User: The target is a DUF4352 domain-containing protein from Streptomyces, and the binder is a nanobody, with each chain numbered sequentially.
Target sequence: MHVRTGIAAVAAVIGALTLTACDTGSTVVDKPKGNAAAEADSGKDATKETKEKSSAPEVAKVGDTLTLKGMEDGSRLDVTVVKVADPAKPADEFTEPDSGKRFVGVQFKLVNTGKAVYNDSPSNGARIADSEGQQFDSTIADITAGPSMSSSLTLKPGAKGLGWIVFEVPKASKIDTVQFTMDSGFADQTGEWKLR
Starting nanobody, the first parent: QVQLQESGGGLVQAGGSLRLSCAASGRTSGVRKYGWFRQAPGTEREFVAAILVRSGDAFYADSVKGRFTISIDKAKNTVYLQMNSLKPEDTAVYYCAAKADLPYGKEVNYWGQGTQVTVSS

The predicted pose of the binder on its target:
């Protein structure tokens, strides 16, 4: 066998040291990029900034951008929840929510601000949660609000993607949280936006 | 905890096929998705495919869509990657991954040791 079996075996053995049992858990990122400088100034000094427009908390909300890292060095996105459609209207009669369910749509803007190419299925990294803490993975559906996020997205450094990700939730659920995690949800950092 | 063991790698001619297996053992009831990633020498680990345990929905990187198929046998706790129309560019160590929910809203990743796939021209 002239194959690079020795290289693969070495990589596999070293890969076993990736600490597969290590609880690195997801780290929640919920401070908007625009607050980074303010957070550096006021973090440990630790009174919240006085805002003239006083209705919002300092955590990310719709329209805010979070900077997220992927699994590998140089992998980084600026992620914005641009819009939420709740309920979201199905784009065709063959893709309707199940009885007792509704669609919720979230429009994401992804900008590759890192040095690595981003190759992913972004909807696989997105979740939403209701006010009771129940979490929902994305579903495959088109909605009338606009084009779906590509299911197979490639972004070179500096490139951006824009699209809707759809979720199917019970009609009674009050959705209040959006989450996004790079690398189909396997990255360490999870961005979180509050809807209320 | 969850242990993942890949198998099925090897040497294959361009245009050929391989089927990778990932046997999951341990406390698998909390696993909500499995994935395949790959890494060639001198490159970063890249996403290949993922499958949601509950729905069976499958997701693919653009470079493999239409050629690779991820599937799961829930009864055996085994995830498969059927790789068809292989190209030299598919040469890499392939890693199985699992993401599990833990109590109190926590999550954890598990990784296998990897299996080598080599595609010769």
């Amino acid at each position: 066998m002239h194959v690079r079996t020795g290289i693969a075996a070495v990589a596999a053995v070293i890969g076993a040291l990736t600490l597969t049992a290590c609880d690195t858990g997801s780290t929640v990122v919920d401070k908007p990029k625009g607050n980074a400088a303010a957070e550096a100034d006021s973090g440990k000094d630790a009174t919240k900034e006085t805002k003239e427009k006083s209705s919002a908390p300092e955590v990310a909300k719709v329209g805010d951008t979070l900077t997220l890292k992927g699994m590998e060095d140089g992998s980084r996105l600026d992620v914005t929840v641009v819009k939420v459609a709740d309920p979201a209207k199905p784009a065709d009669e063959f893709t309707e929510p199940d009885s007792g369910k509704r669609f919720v749509g979230v429009q994401f803007k992804l900008v590759n601000t890192g040095k690595a190419v981003y190759n992913d299925s972004p909807s696989n990294g997105a979740r939403i949660a209701d006010s009771e803490g129940q979490q929902f993975d994305s579903t495959i559906a088109d909605i009338t609000a606009g084009p779906s996020m590509s299911s197979s997205l490639t972004l070179k450094p500096g490139a951006k993607g824009l699209g809707w990700i759809v979720f199917e939730v019970p009609k009674a659920s009050k959705i209040d949280t959006v989450q996004f995690t790079m690398d189909s949800g396997f990255a360490d950092q999870t961005g979180e936006w509050k809807l209320r | 905890q969850v242990q993942l063991q890949e198998s099925g790698g090897g040497l294959v001619q361009a245009g050929g096929s391989l089927r990778l297996s990932c046997a999951a053992s341990g406390r698998t009831s909390g696993v909500r998705k499995y994935g395949w990633f790959r890494q060639a020498p001198g490159t970063e680990r890249e996403f290949v495919a993922a499958i949601l345990v509950r729905s069976g929905d499958a997701f693919y990187a653009d470079s493999v869509k239409g050629r690779f198929t991820i599937s799961i046998d829930k009864a055996k706790n085994t995830v498969y990657l059927q790789m068809n129309s292989l190209k030299p560019e598919d040469t890499a160590v392939y890693y199985c991954a699992a993401k599990a929910d833990l109590p109190y809203g926590k999550e954890v990743n598990y990784w296998g040791q990897g299996t080598q796939v080599t595609v010769s021209s």
Structures here are modelled, and every effect on binding reflects a computed interface score, not an experiment.

User: Is the variant with K to N at position 99 worth pursuing for binding?

Model: No, it is predicted to bind far worse, so the parent stays. K99 sits in the binder's CDR3, where its side chain hydrogen-bonds to the backbone of the target's G185 and packs against G185 and F186. With N99 the model no longer places the binder with confidence. N is shorter and uncharged, so it probably cannot replace lysine's reach.

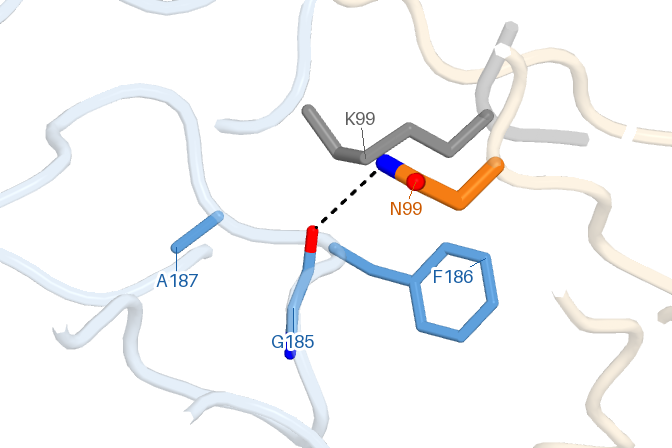
K to N at position 99, with the old side chain in gray, the new one in orange and the target's G185, F186 and A187 in blue. The close-ups each come from a single predicted structure, whose polar contacts are dashed; some don't hold up in repeat predictions, and the text doesn't count them.

User: What would you expect K to D at position 99 together with Y to S at position 110 to do to the strength of binding?

Model: Probably weaken it, and by a large margin; the parent is kept. K99 makes the contacts with G185 and F186 just described, while Y110, also in CDR3, only comes near the target's T20. The double mutant has no reliable predicted placement. D is shorter than K and reverses its charge, which likely forfeits the lysine's contacts, but the two mutations are not separated here.

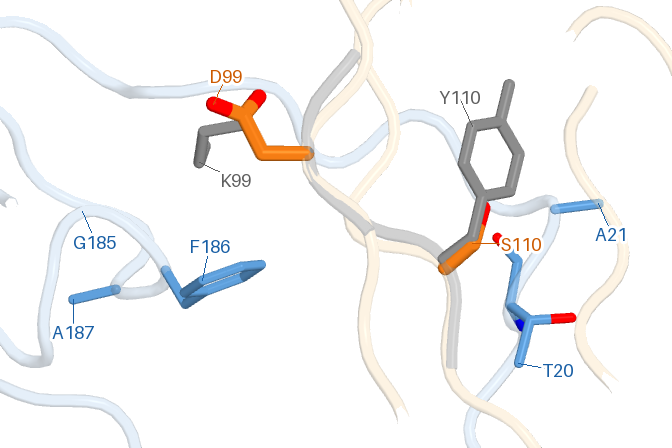
K to D at position 99 and Y to S at position 110, laid onto the earlier pose near the target's T20, G185 and F186.

User: Would L to F at position 52 with N to D at position 109 be a gain or a loss for binding to the target?

Model: A gain, by prediction, so this variant becomes the parent. In CDR2, L52 has only slight contact with the target's N124, D137 and S138, whereas F52 packs against D137. In CDR3, N109 gives up its side-chain hydrogen bond to the backbone of F186, and D109 keeps the packing there. The binder's W111 now also touches F186. The larger ring at 52 may fill space better, but the trial cannot divide the credit.

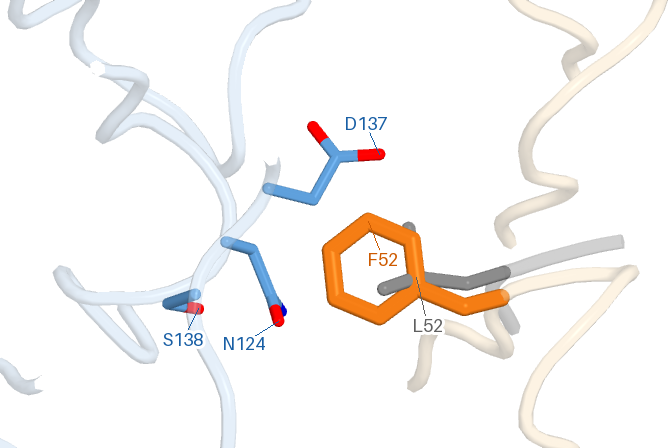
L to F at position 52, beside the target's N124, D137 and S138.

User: With F52 and D109 now in the parent, does A to K at position 97 lose or gain affinity?

Model: It is predicted to lose affinity, heavily, and the parent stands. A97 is a small CDR3 residue resting against the target's F186. Once it is K97, the model finds no trustworthy binding arrangement. A long, charged chain probably does not fit where a single methyl group sat.

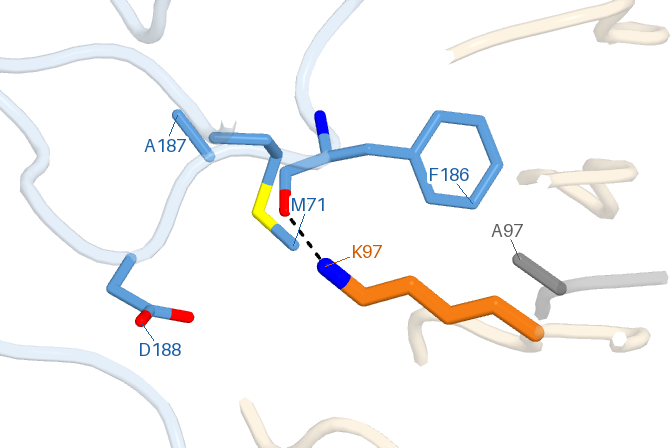
A to K at position 97, near the target's M71, F186, A187 and D188.

User: How would binding shift if the binder took on A to R at position 50?

Model: It would likely weaken greatly, according to the prediction, so the parent is unchanged. A50, in CDR2, makes only a light contact with the target's N124. R50 leaves the complex without a confident pose. The contact lost is minor, so the likelier problem is the bulk and charge of arginine in a spot that held a very small residue.

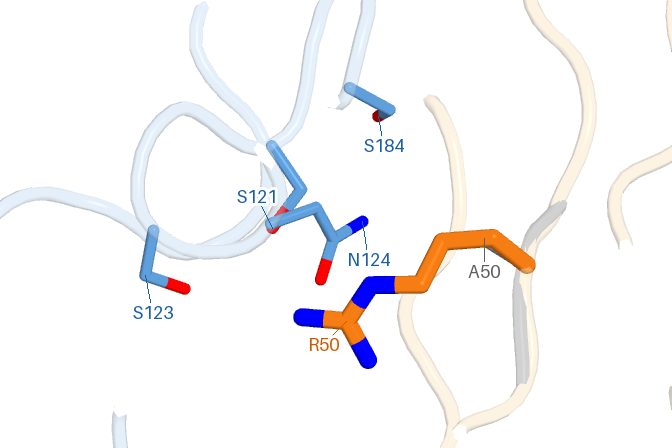
A to R at position 50, laid onto the earlier pose near the target's S121, S123, N124 and S184.

User: Is the variant with R to Y at position 32 and F to Y at position 59 worth pursuing?

Model: No, it is predicted to bind far worse, and the parent remains. R32, in CDR1, forms a salt bridge with the target's D137 and packs on R127, despite the like charge there. F59, in CDR2, packs on S121, N124 and I140. The double mutant cannot be placed confidently. Y cannot supply arginine's positive charge to D137, a plausible reason for the drop, though the part played by Y59 is unresolved.

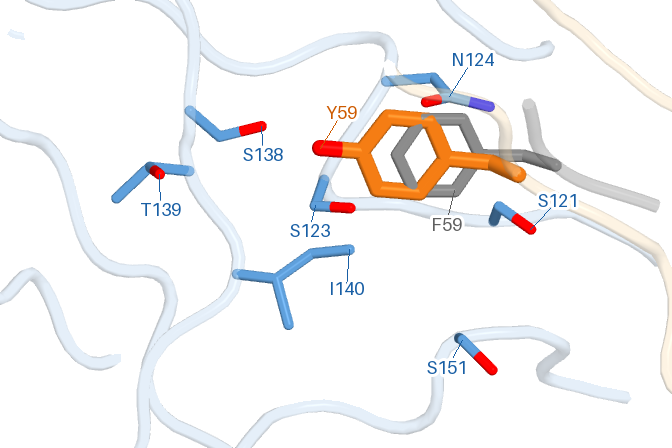
F to Y at position 59, near the target's S121, N124 and I140.

User: What would A to F at position 98 plus D to K at position 101 do to the strength of binding, if anything?

Model: Probably weaken it severely, so the parent carries on. Both residues are in CDR3. A98 lies close to the target's F186 with little real contact, and D101 forms a salt bridge with the target's R127. The modelled complex loses its dependable pose. K101 would set positive charge against positive R127, a likely source of trouble, but the added bulk of F98 could contribute too.

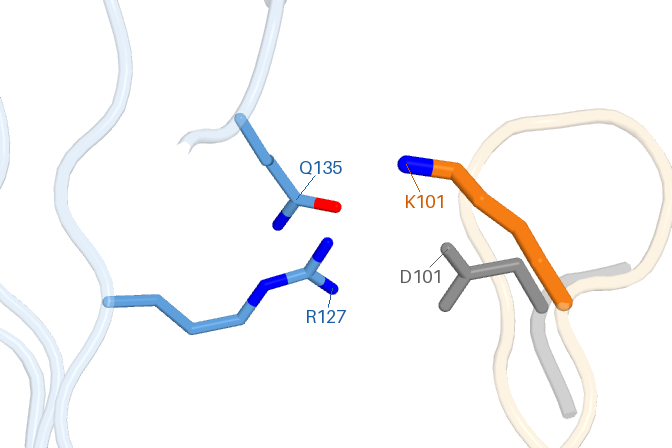
D to K at position 101, laid onto the earlier pose near the target's R127 and Q135.

User: Would F to Y at position 52 be a gain or a loss?

Model: A loss, by prediction, though not among the largest; F52 stays in the parent. F52 packs on the target's D137. Y52 keeps that packing and adds a side-chain hydrogen bond to the backbone of N124, while the binder's R32 also packs on D137. On paper the contacts improve, so they do not explain the lower ranking.

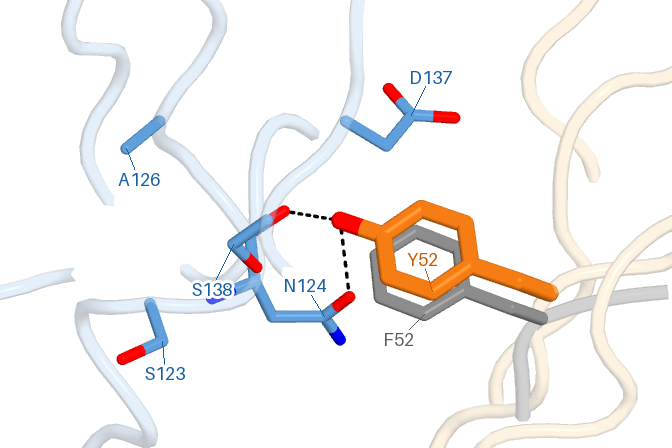
F to Y at position 52, near the target's N124, D137 and S138.

User: Does R to G at position 32 with D to N at position 57 lose or gain affinity relative to the parent?

Model: It is expected to lose a great deal of affinity, and the parent holds. R32 has its salt bridge to the target's D137 and its packing on R127; D57, in CDR2, packs on I140. No confident pose survives the pair of mutations. G has no side chain with which to make either R32 contact, which probably hurts, but the effect of N57 cannot be read separately.

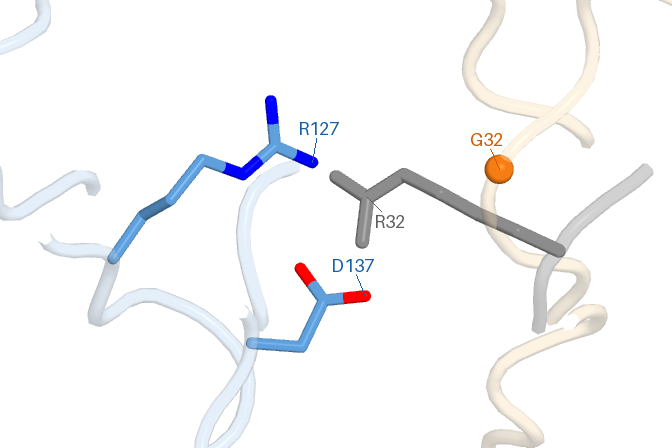
R to G at position 32, beside the target's R127 and D137.

User: How would binding shift with R to W at position 32 and F to Y at position 52 together?

Model: It would likely weaken greatly, in the model's view, leaving the parent as it was. F52 and R32 both contact the target's D137, R32 through a salt bridge. The double mutant gives no credible placement. Y52 alone was predicted to be worse, but less severely, so W32 may add to the harm: it is large and aromatic but lacks the charge that pairs with D137.

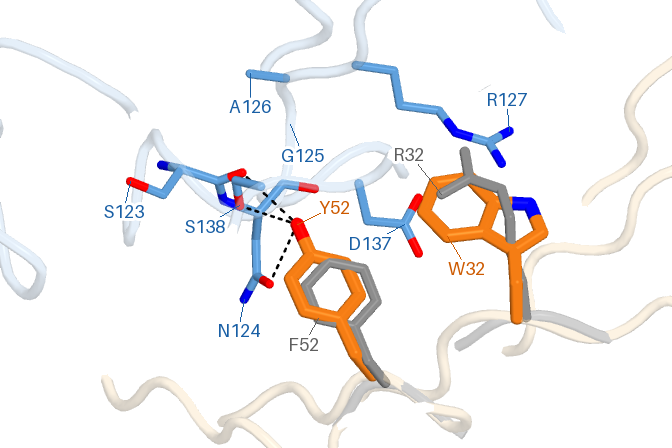
F to Y at position 52 and R to W at position 32, near the target's N124, R127 and D137.

User: Is F to I at position 52 with D to N at position 109 worth pursuing?

Model: No, it is predicted to bind far worse, so the parent keeps F52 and D109. I52 still packs on the target's D137, and N109 gains a side-chain hydrogen bond to the backbone of F186 while still packing there. Elsewhere, the binder's R45 loses contact with M71, F59 with I140 and W111 with F186. Those scattered losses may outweigh the added hydrogen bond, but neither mutation can be blamed alone.

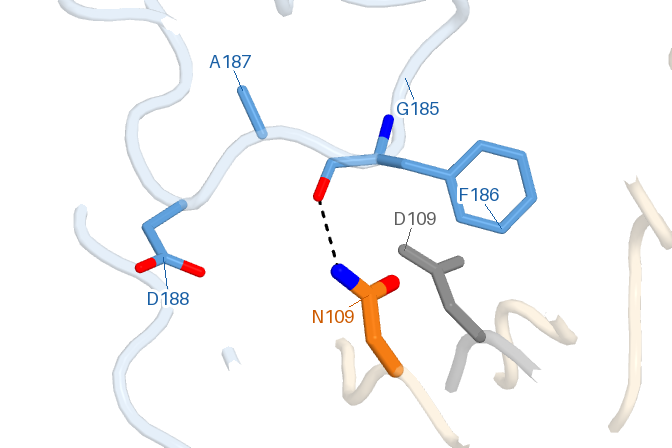
D to N at position 109, near the target's G185, F186 and D188.

User: What would R to G at position 32 and D to K at position 109 do to the strength of binding?

Model: Probably weaken it drastically; the parent is retained. R32 holds the salt bridge to the target's D137, and D109 packs on F186. With both changed, the binder has no confidently predicted position. Removing the arginine side chain likely costs the contact with D137. K109 also reverses a charge, and its share is unknown.

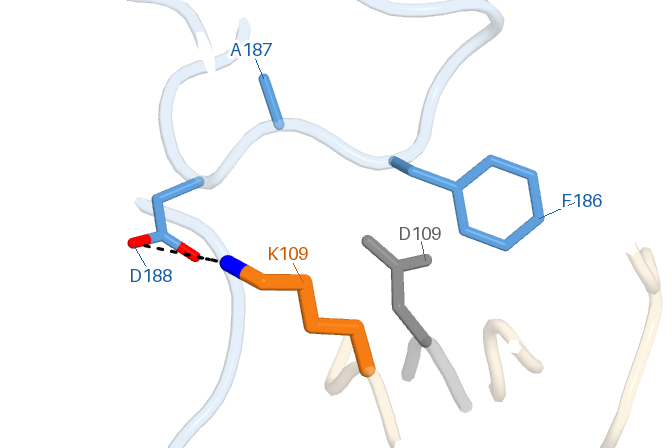
D to K at position 109, near the target's F186, A187 and D188.

User: Would K to F at position 33 be a gain or a loss?

Model: A large loss, by prediction, so K33 stays in the parent. This CDR1 lysine hydrogen-bonds through its side chain to the backbone of the target's N124 and S184, and packs on F186. F33 keeps only the packing. The binder's E44 gains contact with A116, and the backbone of D62 gains a hydrogen bond to S152, but these do not rescue the ranking. F has no polar group to replace the lost hydrogen bonds, the likeliest reason for the fall.

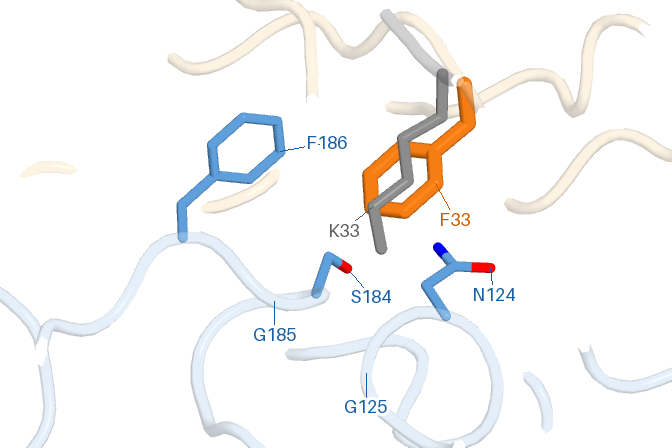
K to F at position 33, near the target's N124, S184 and F186.

User: Does F to T at position 59 lose or gain affinity?

Model: It is predicted to gain affinity, and T59 joins F52 and D109 in the parent. F59 packs on the target's S121, N124 and I140. T59 still packs on S121, gives up I140, and makes a side-chain hydrogen bond to N124. A small polar residue probably suits these polar neighbors better than a large aromatic ring.

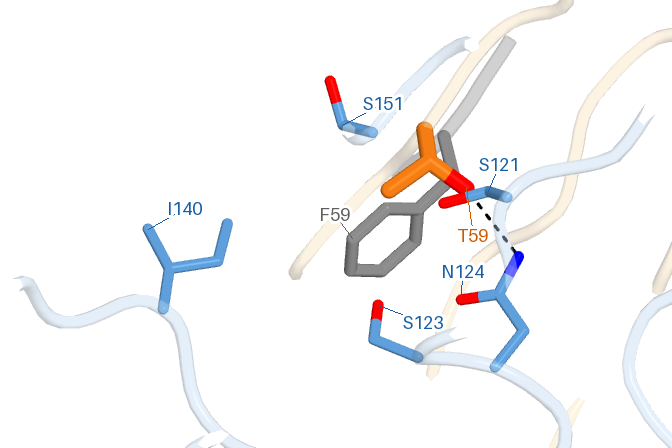
F to T at position 59, near the target's S121, N124 and I140.

User: How would binding shift if this parent took on D to S at position 57 and T to S at position 59?

Model: It would probably weaken greatly, so the parent keeps D57 and T59. D57 packs on the target's I140, but S57 hardly reaches it. S59 keeps the hydrogen bond to N124 but loses the packing on S121. The whole pose shifts, and the backbone hydrogen bond from the binder's Y60 to S152 gives way to new ones from D62 to S152 and K65 to S151. Two smaller side chains may anchor this edge less well, though their effects are not separated.

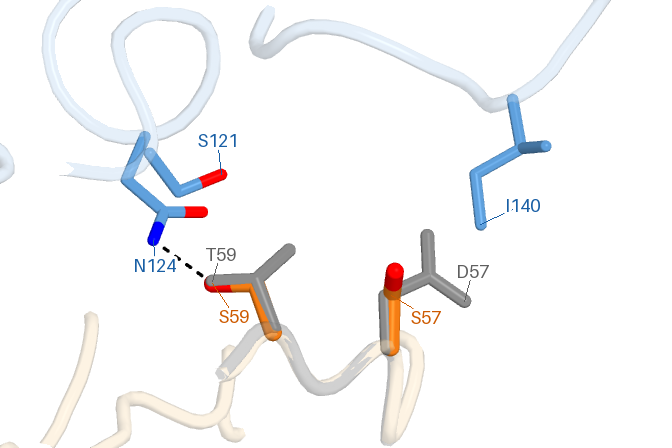
T to S at position 59 and D to S at position 57, with the old binder laid onto the new pose near the target's S121, N124 and I140.

User: Is D to N at position 109, on its own, worth pursuing?

Model: No, it is predicted to bind worse, a plain loss rather than a drastic one, and D109 is kept. D109 packs on the target's F186. N109 does the same and adds a side-chain hydrogen bond to the backbone of F186. The listed contacts would suggest a benefit, so they leave the result unexplained.

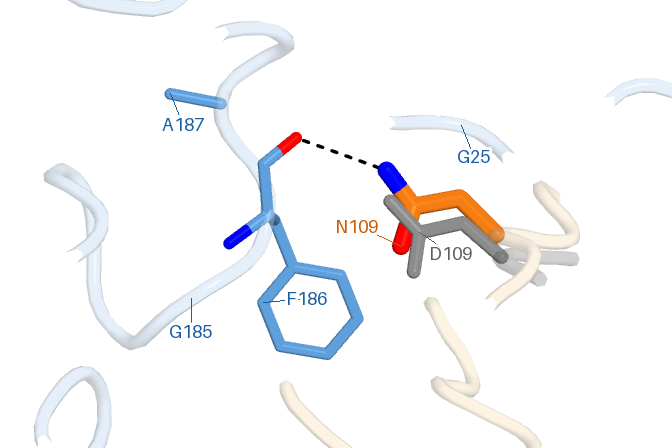
D to N at position 109, near the target's G25, G185 and F186.

User: What would D to Y at position 57 do to the strength of binding?

Model: Probably weaken it heavily, so the parent does not change. D57 packs on the target's I140, and Y57 still does. However, the binder settles into a shifted pose, in which T59 packs on N124. The much larger ring may be what displaces the loop, since contact with I140 itself is not lost.

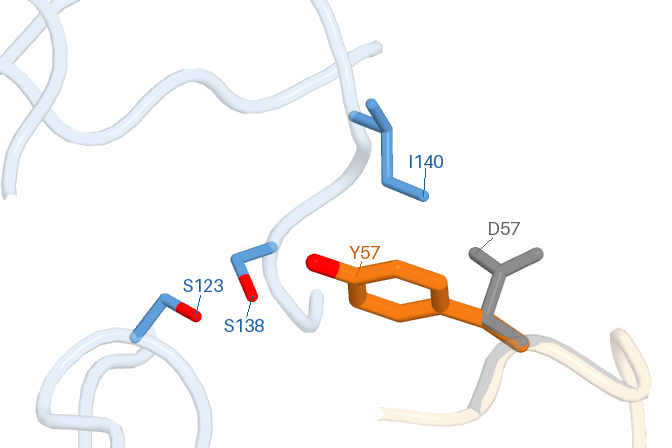
D to Y at position 57, with the old binder laid onto the new pose near the target's S123, S138 and I140.

User: Would R to Y at position 32 with D to E at position 57 be a gain or a loss?

Model: A large loss, by prediction, and the parent stands. R32 packs on the target's R127 and D137 and forms a salt bridge with D137; Y32 packs only on R127. E57 trades contact with I140 for a hydrogen bond to T139. The pose shifts, K99 gains a hydrogen bond to S26, and D109 lies near the like-charged D188. Loss of the salt bridge probably matters, but E57 may contribute.

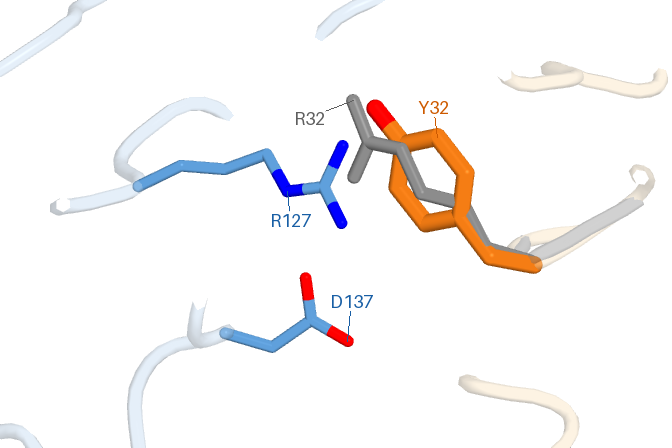
R to Y at position 32, with the old binder laid onto the new pose near the target's R127 and D137.

User: Which design is the overall best?

Model: The parent carrying F52, T59 and D109, predicted to bind far better than the starting nanobody.
Best design: QVQLQESGGGLVQAGGSLRLSCAASGRTSGVRKYGWFRQAPGTEREFVAAIFVRSGDATYADSVKGRFTISIDKAKNTVYLQMNSLKPEDTAVYYCAAKADLPYGKEVDYWGQGTQVTVSS

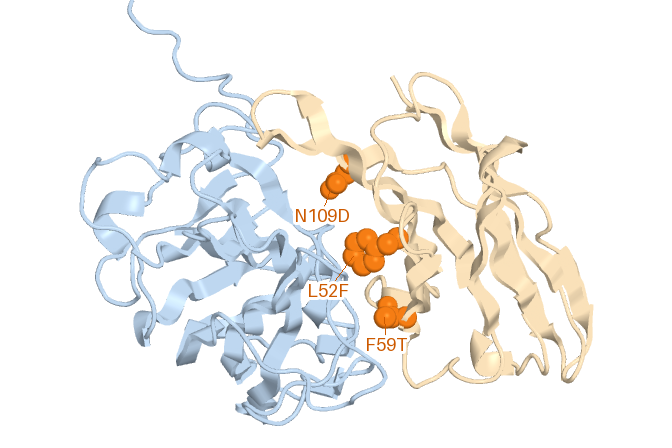
The whole modelled complex, with the target in pale blue, the binder in pale orange and the side chains that differ from the start as orange spheres.

User: What does this target want from a binder?

Model: The predictions favor charge matched to charge around the target's R127 and D137. Keep a positive R32 facing D137: Y, G and W all fared badly there, though always alongside another mutation. Keep acidic D101 and E107 facing R127; K101 failed in a pair, and E107 was never varied.

Around F186, they favor lysines at 33 and 99, which combine packing with hydrogen bonds to the target's backbone. F33 and N99 each failed alone. A97 should stay small, as should A50 near N124, since a long charged residue was strongly disfavored at either place.

In CDR2, F52 is favored over Y52, and T59 over F59 beside S121 and N124. D57 is best left alone: Y57 failed by itself, while N, S and E failed only in company. At 109, D is favored over N, for reasons the contacts do not show.

So avoid removing or reversing the paired charges, putting bulk where alanine sits, and counting hydrogen bonds as proof of improvement: Y52 and N109 each gained one and were still predicted to bind worse.